Scientist: The target is xylose isomerase from Salinarchaeum, with this sequence: MARTAIQLYTLREVDSSLDDLLEMVAAAGFDAVEFAGRETKYEPDEVVDMLARNGLEVAGAHVGIEDLEDDPDGLAERYEAMDCTNLICPGMDPRHFESQEGVATAAGRLEVVADALEDTDCTLHYHTHTQEFQQIEGGLAFEGFLAATDVSIELDVGHTLRAGEDPADWLRRLEGRAELVHFADVDVESDESVPLGEGDVDLAACAEAAAEIGADWYVYEYEGADPLTTIDDAAQKLMNLT

The starting design is a 77-residue minibinder: MDPEERLERLVEFFGNAEGGLEVLASVAERQAKRHFGDDPEAFLKFLELFVRILLEYLEKRDEDDDDDDDLDDDAFH

Backbone model:
Amino acid sequence: MARTAIQLYTLREVDSSLDDLLEMVAAAGFDAVEFAGRETKYEPDEVVDMLARNGLEVAGAHVGIEDLEDDPDGLAERYEAMDCTNLICPGMDPRHFESQEGVATAAGRLEVVADALEDTDCTLHYHTHTQEFQQIEGGLAFEGFLAATDVSIELDVGHTLRAGEDPADWLRRLEGRAELVHFADVDVESDESVPLGEGDVDLAACAEAAAEIGADWYVYEYEGADPLTTIDDAAQKLMNLT
Amino acid sequence: MDPEERLERLVEFFGNAEGGLEVLASVAERQAKRHFGDDPEAFLKFLELFVRILLEYLEKRDEDDDDDDDLDDDAFH
């Protein structure tokens, strides 16, 4: 069975309740959501009820590094109550990836959080943008980062391509530590997020690589205009790629 | 990742910069504690492997620098 999700940041500017957004996402054909902060305004049992009514699972949640550091046990308890066990740092200050010391510091901060989560059902992941792929002393910052921590990676194929890197190649290099993959498409020339299939990402190659490494979740994210017009087609395309 | 391969990547990435050895040692120690902290024998074997890989890297780097350098030995003293 296809395991597809949508990162709710895609719908960040849609003026609707979480319950209404979940209904739209389910109607589009996604199996799950990835949370991006709207869920924090509700009690966990309210969110569980919304998910159940719409037949949706939870692939994970983006939670900022400072919140993860502040109360990792409390976050684990809250998200476990919603059957959400993948806690994903969406990114860290780009200055971390400008030096070897910065990379080691970022890795160390994530390791402290991962250690705090060890006795919970939650697993820590890190979501990539472009800053992780900066060339610095010693090589690509991301190579140093991956050597310095065991944290799992949610590779964003669009941001990877924007960084000048081959996302399918990187997915294969992440075997054993990439359970979630962001399928986001981009037009490299304009540097813009575009609906799935309209850009330069070789989605079929990325899906082949994700399948080879055994990724559990193909997650749609789109950051452009009129996102609700994109979700039906995106859900279908992602399902066909699984 | 294979532990030896991880250590090689750590040493190669961090071992090439001034001050990078302190950063490298800190990262290697943290990883040793995380993965082997409850097993003193495994902990020491990991650190011994790290030291061996580091010394081999530094020796190879010094050979490459000697071959390609405009030598200014005073800059290193």
């Amino acid at each position: 069975m296809a395991r597809t999700a949508i990162q709710l940041y895609t719908l960040r500017e849609v003026d609707s309740s979480l319950d209404d957004l979940l209904e739209m996402v389910a109607a589009a054909g996604f199996d799950a959501v990835e949370f991006a902060g709207r869920e924090t305004k509700y009690e966990p049992d309210e969110v569980v009820d919304m998910l159940a009514r719409n037949g949706l699972e939870v692939a994970g949640a983006h939670v900022g590094i400072e919140d993860l550091e502040d109360d990792p046990d409390g976050l684990a308890e809250r998200y476990e109550a919603m059957d959400c066990t993948n806690l994903i740092c969406p990114g860290m200050d780009p200055r971390h990836f400008e030096s070897q010391e910065g990379v080691a510091t970022a890795a160390g901060r994530l390791e402290v959080v991962a250690d705090a989560l060890e006795d919970t059902d939650c697993t820590l992941h890190y979501h990539t943008h472009t800053q992780e792929f900066q060339q610095i002393e010693g090589g690509l910052a991301f190579e140093g980062f991956l050597a310095a921590t065991d944290v799992s990676i949610e590779l964003d194929v669009g941001h990877t391509l924007r960084a000048g890197e081959d996302p399918a190649d990187w997915l294969r290099r992440l075997e054993g530590r990439a359970e979630l993959v962001h399928f986001a498409d981009v037009d490299v020339e304009s540097d813009e997020s575009v609906p799935l299939g309209e850009g330069d990402v070789d989605l079929a190659a990325c899906a082949e690589a994700a399948a080879e490494i055994g990724a559990d979740w193909y997650v749609y994210e789109y950051e452009g205009a009129d996102p609700l017009t994109t979700i039906d087609d995106a859900a279908q395309k992602l399902m066909n790629l699984t | 990742m294979d532990p030896e391969e991880r250590l090689e990547r750590l040493v190669e990435f961090f071992g090439n910069a001034e001050g990078g050895l302190e950063v490298l040692a800190s990262v290697a120690e943290r990883q040793a504690k995380r993965h082997f902290g409850d097993d003193p024998e495994a902990f020491l074997k990991f650190l011994e492997l790290f030291v061996r890989i580091l010394l081999e890297y530094l020796e190879k780097r010094d050979e490459d620098d000697d071959d390609d350098d405009d030598l200014d030995d005073d800059a290193f003293h």

How does it sit?

Colleague: Every structure and binding effect here is computed rather than measured. Two binder helices lie against the target, whose contact residues are all numbered 100 or higher. On helix 1, Leu10, Phe13 and Phe14 cover a patch rich in alanine and glycine. On helix 2, Val23 and Val27 touch the target's Glu101 and Ala148, while Arg34 pairs with its acidic Glu111, Asp115 and Asp150.

Scientist: Does a variant with Arg6 to Trp, Phe13 to Ser and Val27 to Phe gain or lose affinity?

Colleague: It loses a great deal of predicted affinity. Phe13 lay against the target's Ile136, Gly138 and Gly144, a surface serine could hardly cover, and the other substitutions add bulky rings. No reliable pose emerges, so the cause is uncertain.

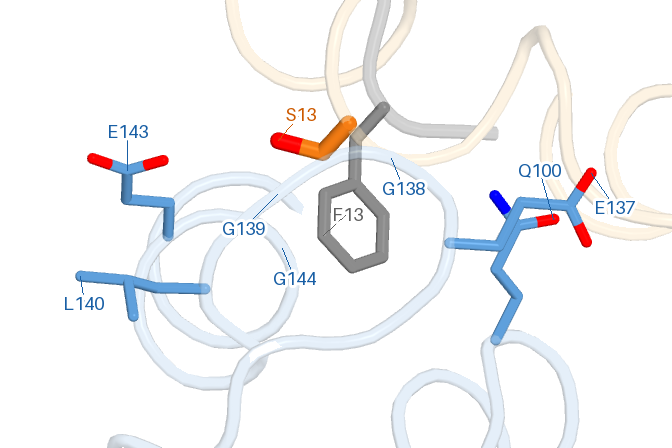
Phe13 to Ser, laid onto the earlier pose, with the old side chain gray, the new one orange and target residues including Gln100, Gly138 and Gly144 blue. In every panel, a dashed line is a polar contact in that particular model; only those that persist from model to model count as bonds in the text.

Scientist: Do Phe14 to Arg and Gln31 to Tyr favour binding or disfavour it?

Colleague: They strongly disfavour it in the prediction, leaving the binder's placement unclear. Phe14 rested on the target's Ala104 and Ala148, and Gln31 hydrogen-bonded to the Ala148 backbone. A charge probably suits those alanines poorly, though tyrosine could also crowd the site.

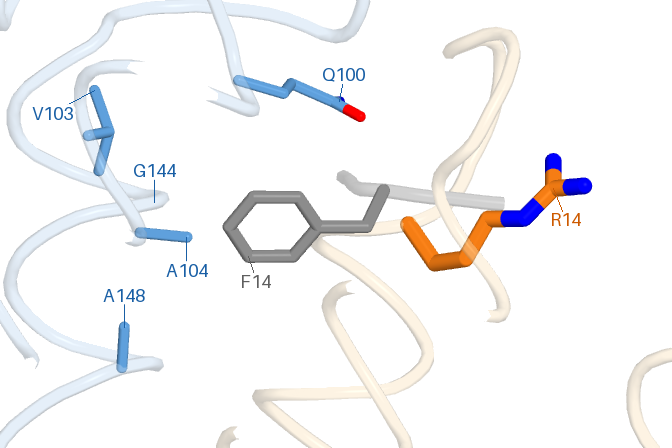
Phe14 to Arg beside the target's Gln100, Ala104 and Ala148.

Scientist: What is the net effect of Val23 to Ile with Arg34 to Leu?

Colleague: Essentially none is predicted, so the starting design stays. Ile23 adds contact with the target's Gln100, while Leu34 gives up the salt bridges but touches Glu111 and Asp115. Either those bridges matter little or the substitutions offset each other.

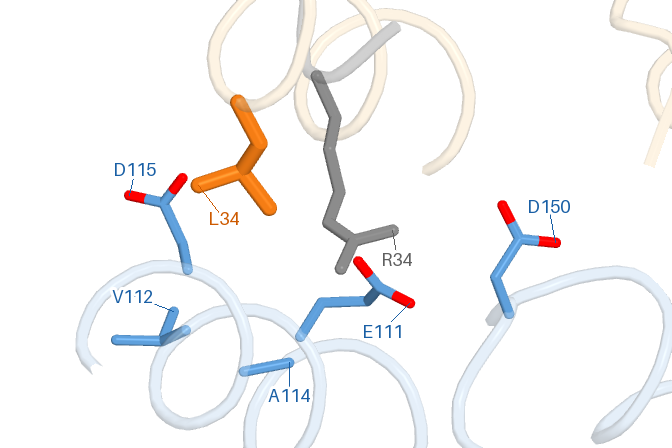
Arg34 to Leu near the target's Glu111, Asp115 and Asp150.

Scientist: What would you expect Arg6 to Gln and Asp68 to Asn to do to binding?

Colleague: I would expect them to strengthen it, and this becomes the best design so far. Arg6 paired with the target's Asp150 but sat near its positive Arg177. Neutral Gln6 loses that pairing yet keeps a hydrogen bond to the Ala147 backbone, so relief of repulsion may help. Position 68, on helix 3, makes no lasting contact, though its contribution isn't separated out.

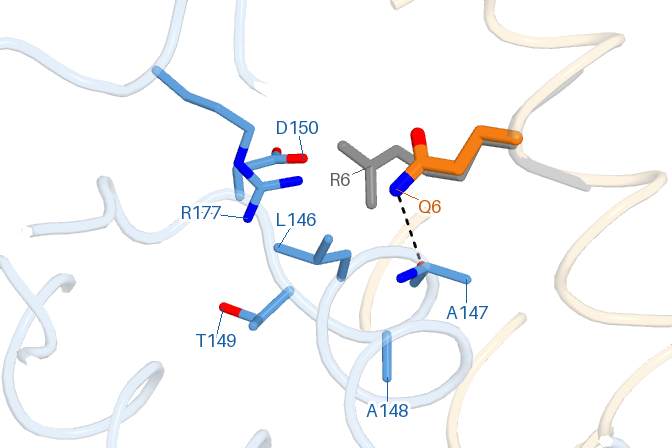
Arg6 to Gln with the target's Ala147, Asp150 and Arg177.

Scientist: Tell me whether Leu10 to Phe with Phe13 to Thr gains or loses affinity.

Colleague: Computed affinity falls sharply, with no dependable pose. Leu10 fitted against the target's Ala147 and Ala148, where a ring may be too large, and threonine probably cannot span the surface Phe13 covered.

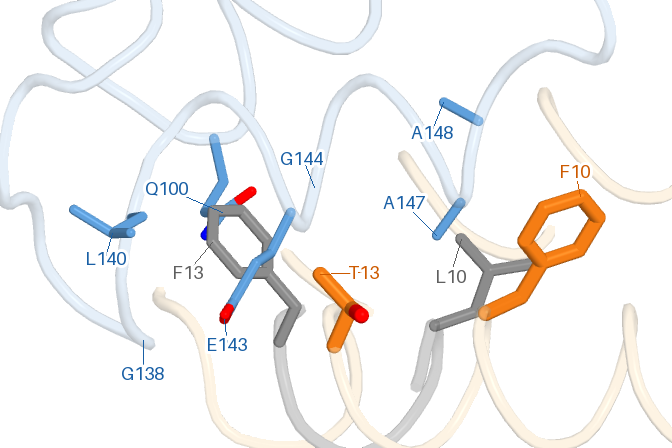
Phe13 to Thr and Leu10 to Phe by the target's Gly144, Ala147 and Ala148.

Scientist: Is binding favoured or disfavoured by Val23 to Leu and His35 to Arg?

Colleague: Favoured, by the prediction, and both carry forward. Valine touched only the target's Glu101, whereas the longer Leu23 also reaches Gln100 and Ala104, plausibly burying more surface. Arg35 loses histidine's hydrogen bond to Asp150 and finds no stable partner. The contacts point toward leucine, but this trial doesn't isolate it.

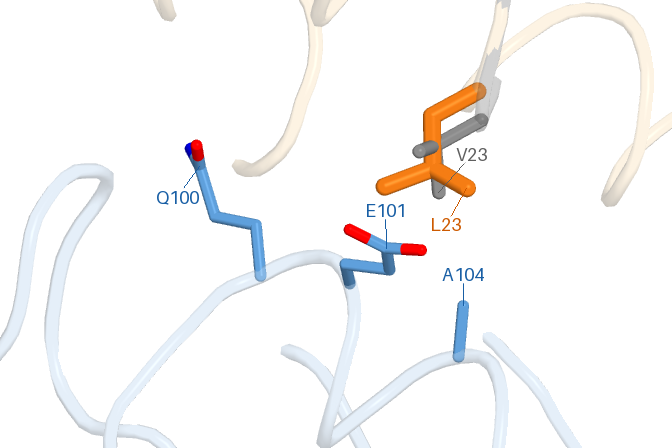
Val23 to Leu beside the target's Gln100, Glu101 and Ala104.

Scientist: What is the net effect of Phe13 to Met and Phe14 to Leu?

Colleague: A large net loss in modelled binding. Both rings lay against the target's Gln100, with Phe13 extending over Gly144 and Phe14 over Ala104. The variant can't be placed reliably. Its side chains are still hydrophobic, which suggests that ring size or flatness matters too.

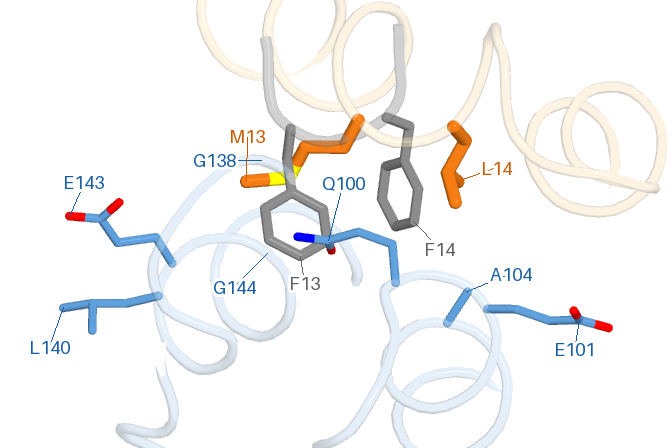
Phe13 to Met and Phe14 to Leu near the target's Gln100, Ala104 and Gly144.

Scientist: What should Arg9 to Lys and Arg34 to Gln do to binding, if anything?

Colleague: They are expected to weaken it. Arg9 was near the target's like-charged Arg173, and Lys9 only grazes Ala147. Gln34 still touches Glu111 but loses the bridges to Asp115 and Asp150, although the binder's Arg35 picks up Asp150. Since uncharged leucine was tolerated at 34, lost charge alone is an incomplete explanation.

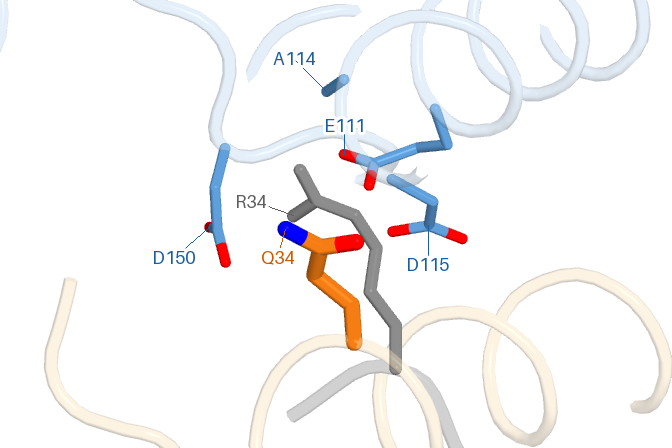
Arg34 to Gln with the target's Glu111, Asp115 and Asp150.

Scientist: Does affinity rise or fall with Met1 to Gln and Phe14 to Ala?

Colleague: It is predicted to fall steeply. Ala14 no longer reaches the target's Ala104 and scarcely meets Gln100, probably leaving a gap where the ring was. Position 1 only brushes the target before and after, making it the less likely cause.

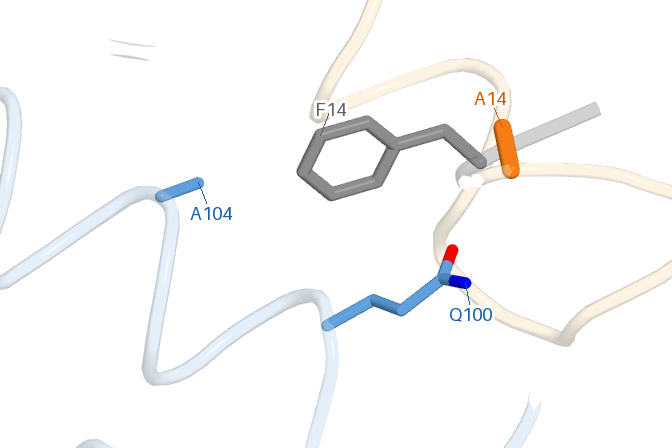
Phe14 to Ala beside the target's Gln100 and Ala104.

Scientist: Do Leu10 to Phe, Phe13 to His and Phe14 to Tyr favour binding or disfavour it?

Colleague: They heavily disfavour modelled binding, and no trustworthy pose remains. Histidine and tyrosine keep rings but bring polar groups to a largely nonpolar patch, where shedding water may be costly. Extra bulk at 10 could equally be responsible.

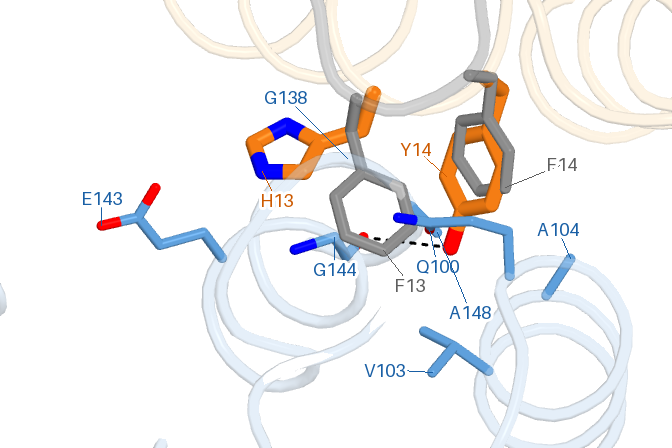
Phe13 to His and Phe14 to Tyr by the target's Gln100, Ala104 and Gly144.

Scientist: What do Arg30 to Ser and Arg34 to Pro do on balance?

Colleague: They give a large predicted loss. Ser30 gives up arginine's contact with the target's Gly108, and Pro34 touches Asp115 without any salt bridge. Proline also lacks a backbone hydrogen-bond donor and may distort helix 2.

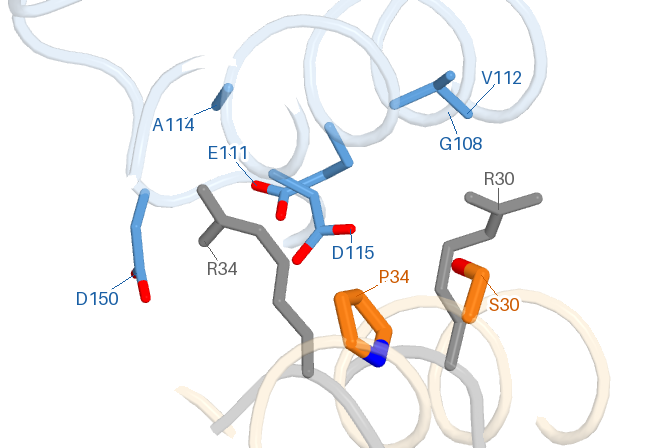
Arg34 to Pro and Arg30 to Ser near the target's Gly108, Glu111 and Asp115.

Scientist: What would you expect from Leu10 to Ala and Leu23 to Gly?

Colleague: I would expect much weaker binding. The leucines covered the target's Ala147 and Ala148, and its Gln100, Glu101 and Ala104, respectively. Their replacements merely skim Ala147 and Ala104. Lost packing is the likely reason, and glycine may also loosen the helix.

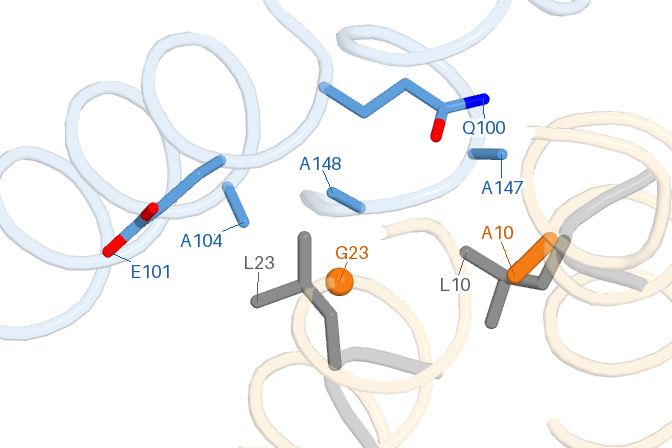
Leu23 to Gly and Leu10 to Ala with the target's Glu101, Ala104 and Ala147.

Scientist: Does the variant with Met1 to Arg and Arg30 to Lys gain or lose affinity?

Colleague: It loses a lot of computed affinity. Arg1, unlike methionine, hydrogen-bonds to the target's Asp150 backbone, but it comes close to the positive Arg177. Lys30 keeps its charge yet loses contact with Gly108. Repulsion, lost packing or both may outweigh the new bond.

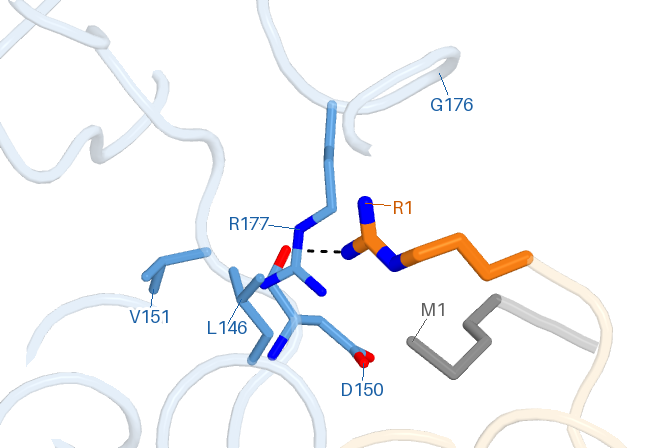
Met1 to Arg beside the target's Asp150 and Arg177.

Scientist: Do Ala17 to Ser, Val27 to Ile and Gln31 to Leu work for binding or against it?

Colleague: For it, as predicted, and all three join the best design so far. Ser17, in the loop, stays against the target's Glu137 and adds a hydrogen bond to Gln100. Ile27 reaches Ala104 as well as Ala148. Leu31 trades hydrogen bonds for packing on Ala148 and Thr149, which plausibly suits their methyl groups. Meanwhile the binder's Arg35 takes over Asp150 from Arg34. No single substitution can claim the gain.

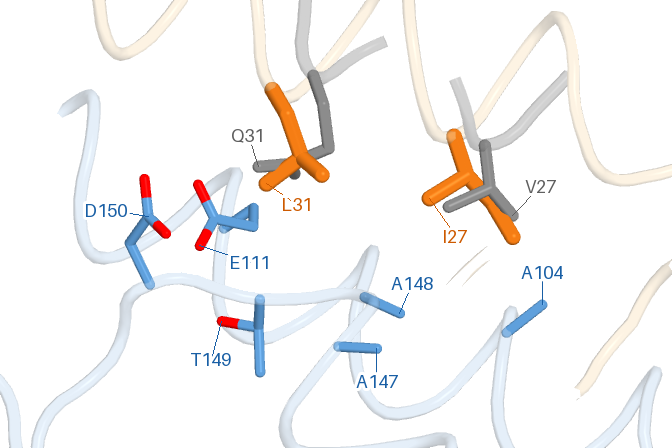
Gln31 to Leu and Val27 to Ile by the target's Ala104, Ala148 and Thr149.

Scientist: What is the net effect of Lys45 to Arg, Glu56 to Asp and Glu59 to Ala?

Colleague: Modelled binding is about the same, and they aren't kept. All three lie on helix 3, without persistent target contact before or after.

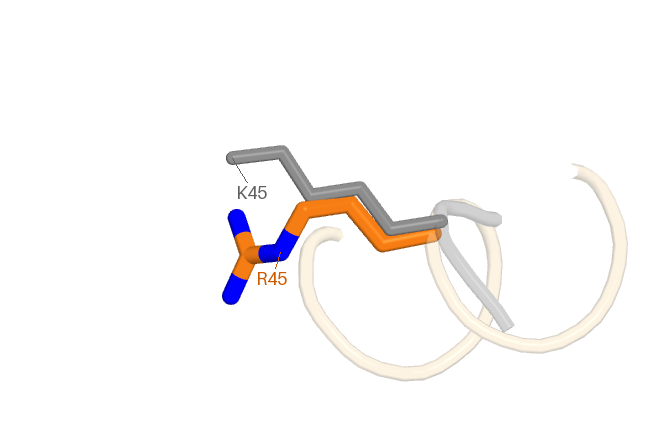
Lys45 to Arg, with no target residue close enough to draw.

Scientist: How would you expect Ser17 to Gln and Arg35 to His to affect binding?

Colleague: They are predicted to weaken it greatly. Gln17 still touches the target's Glu137 but loses the bond to Gln100, and His35 replaces the Asp150 salt bridge with a hydrogen bond and packing. The binder's Phe14 and Leu23 also lose Ala104, suggesting that it sits differently.

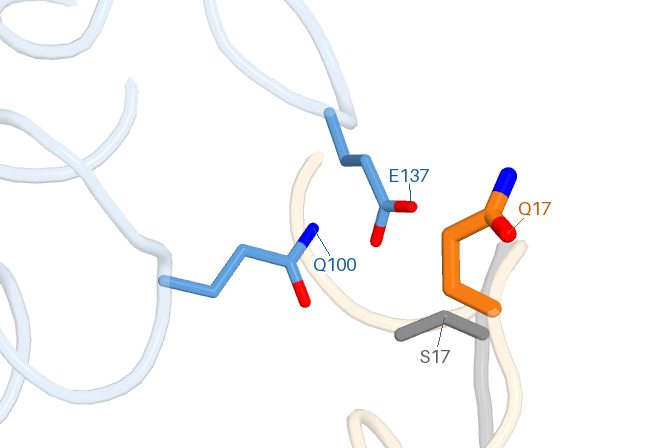
Ser17 to Gln near the target's Gln100 and Glu137.

Scientist: Is affinity gained or lost with Asp2 to Ser and Leu44 to Ala?

Colleague: Neither; predicted affinity is roughly unchanged, and the best design so far stands. Position 2, near the chain's start, and position 44, on helix 3, don't consistently meet the target in either form.

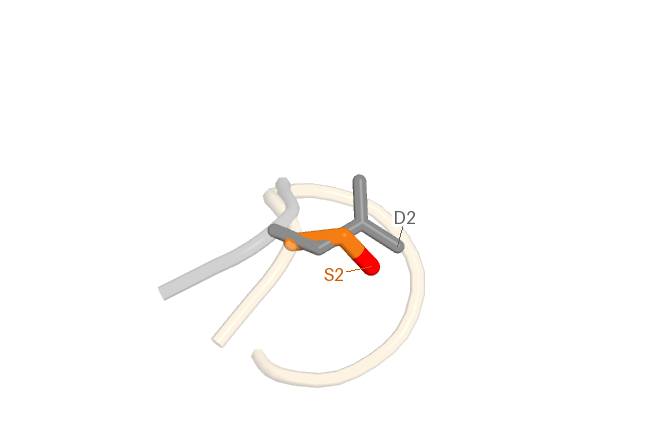
Asp2 to Ser, with no target residue near enough to show.

Scientist: Do Leu10 to Ile, Phe13 to Arg and Leu31 to His favour binding or disfavour it?

Colleague: They strongly disfavour computed binding, and the pose becomes uncertain. Arginine brings charge to the surface Phe13 covered, histidine adds polarity beside the target's Ala148, and isoleucine changes the shape facing Ala147. Any of these could contribute.

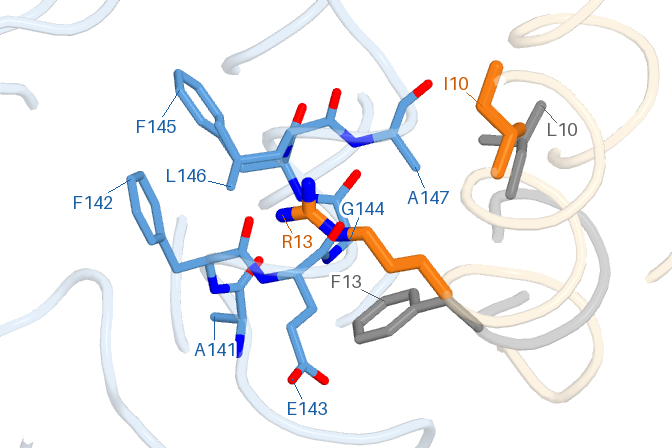
Phe13 to Arg and Leu10 to Ile, laid onto the earlier pose, with the target's Ala141, Gly144 and Ala147.

Scientist: Which design is best overall?

Colleague: The one carrying Gln6, Ser17, Leu23, Ile27, Leu31, Arg35 and Asn68: MDPEEQLERLVEFFGNSEGGLELLASIAERLAKRRFGDDPEAFLKFLELFVRILLEYLEKRDEDDDDNDDLDDDAFH

It is predicted to bind far better than the starting design, with a confidently modelled interface.

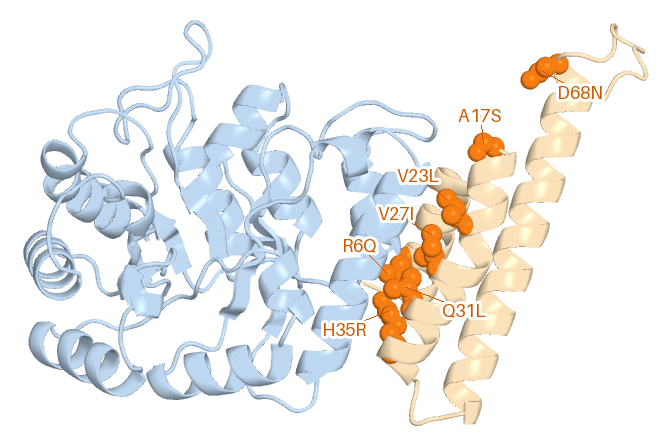
The final complex, with the target pale blue, the binder pale orange and side chains that differ from the start as orange spheres.

Scientist: So what does this target want from a binder?

Colleague: The predictions favour hydrophobic cover for its small helical residues, although substitutions came in groups, so individual roles are inferred. They favour Phe13 over the target's Gly138, Gly139 and Gly144, Phe14 on Gln100 and Ala104, and Leu10 on Ala147 and Ala148. Sizeable aliphatic side chains at binder positions 23, 27 and 31 extend that cover.

Around the rim, they favour neutral Gln6, a small hydrogen-bonding Ser17 by the target's Gln100, and arginines at 30, 34 and 35 facing Gly108, Glu111 and Asp150, with leucine apparently tolerable at 34. Helix 3 seems to offer little. They argue against replacing either phenylalanine, shrinking the core leucines, putting proline in helix 2, or placing positive charge beside the target's Arg177.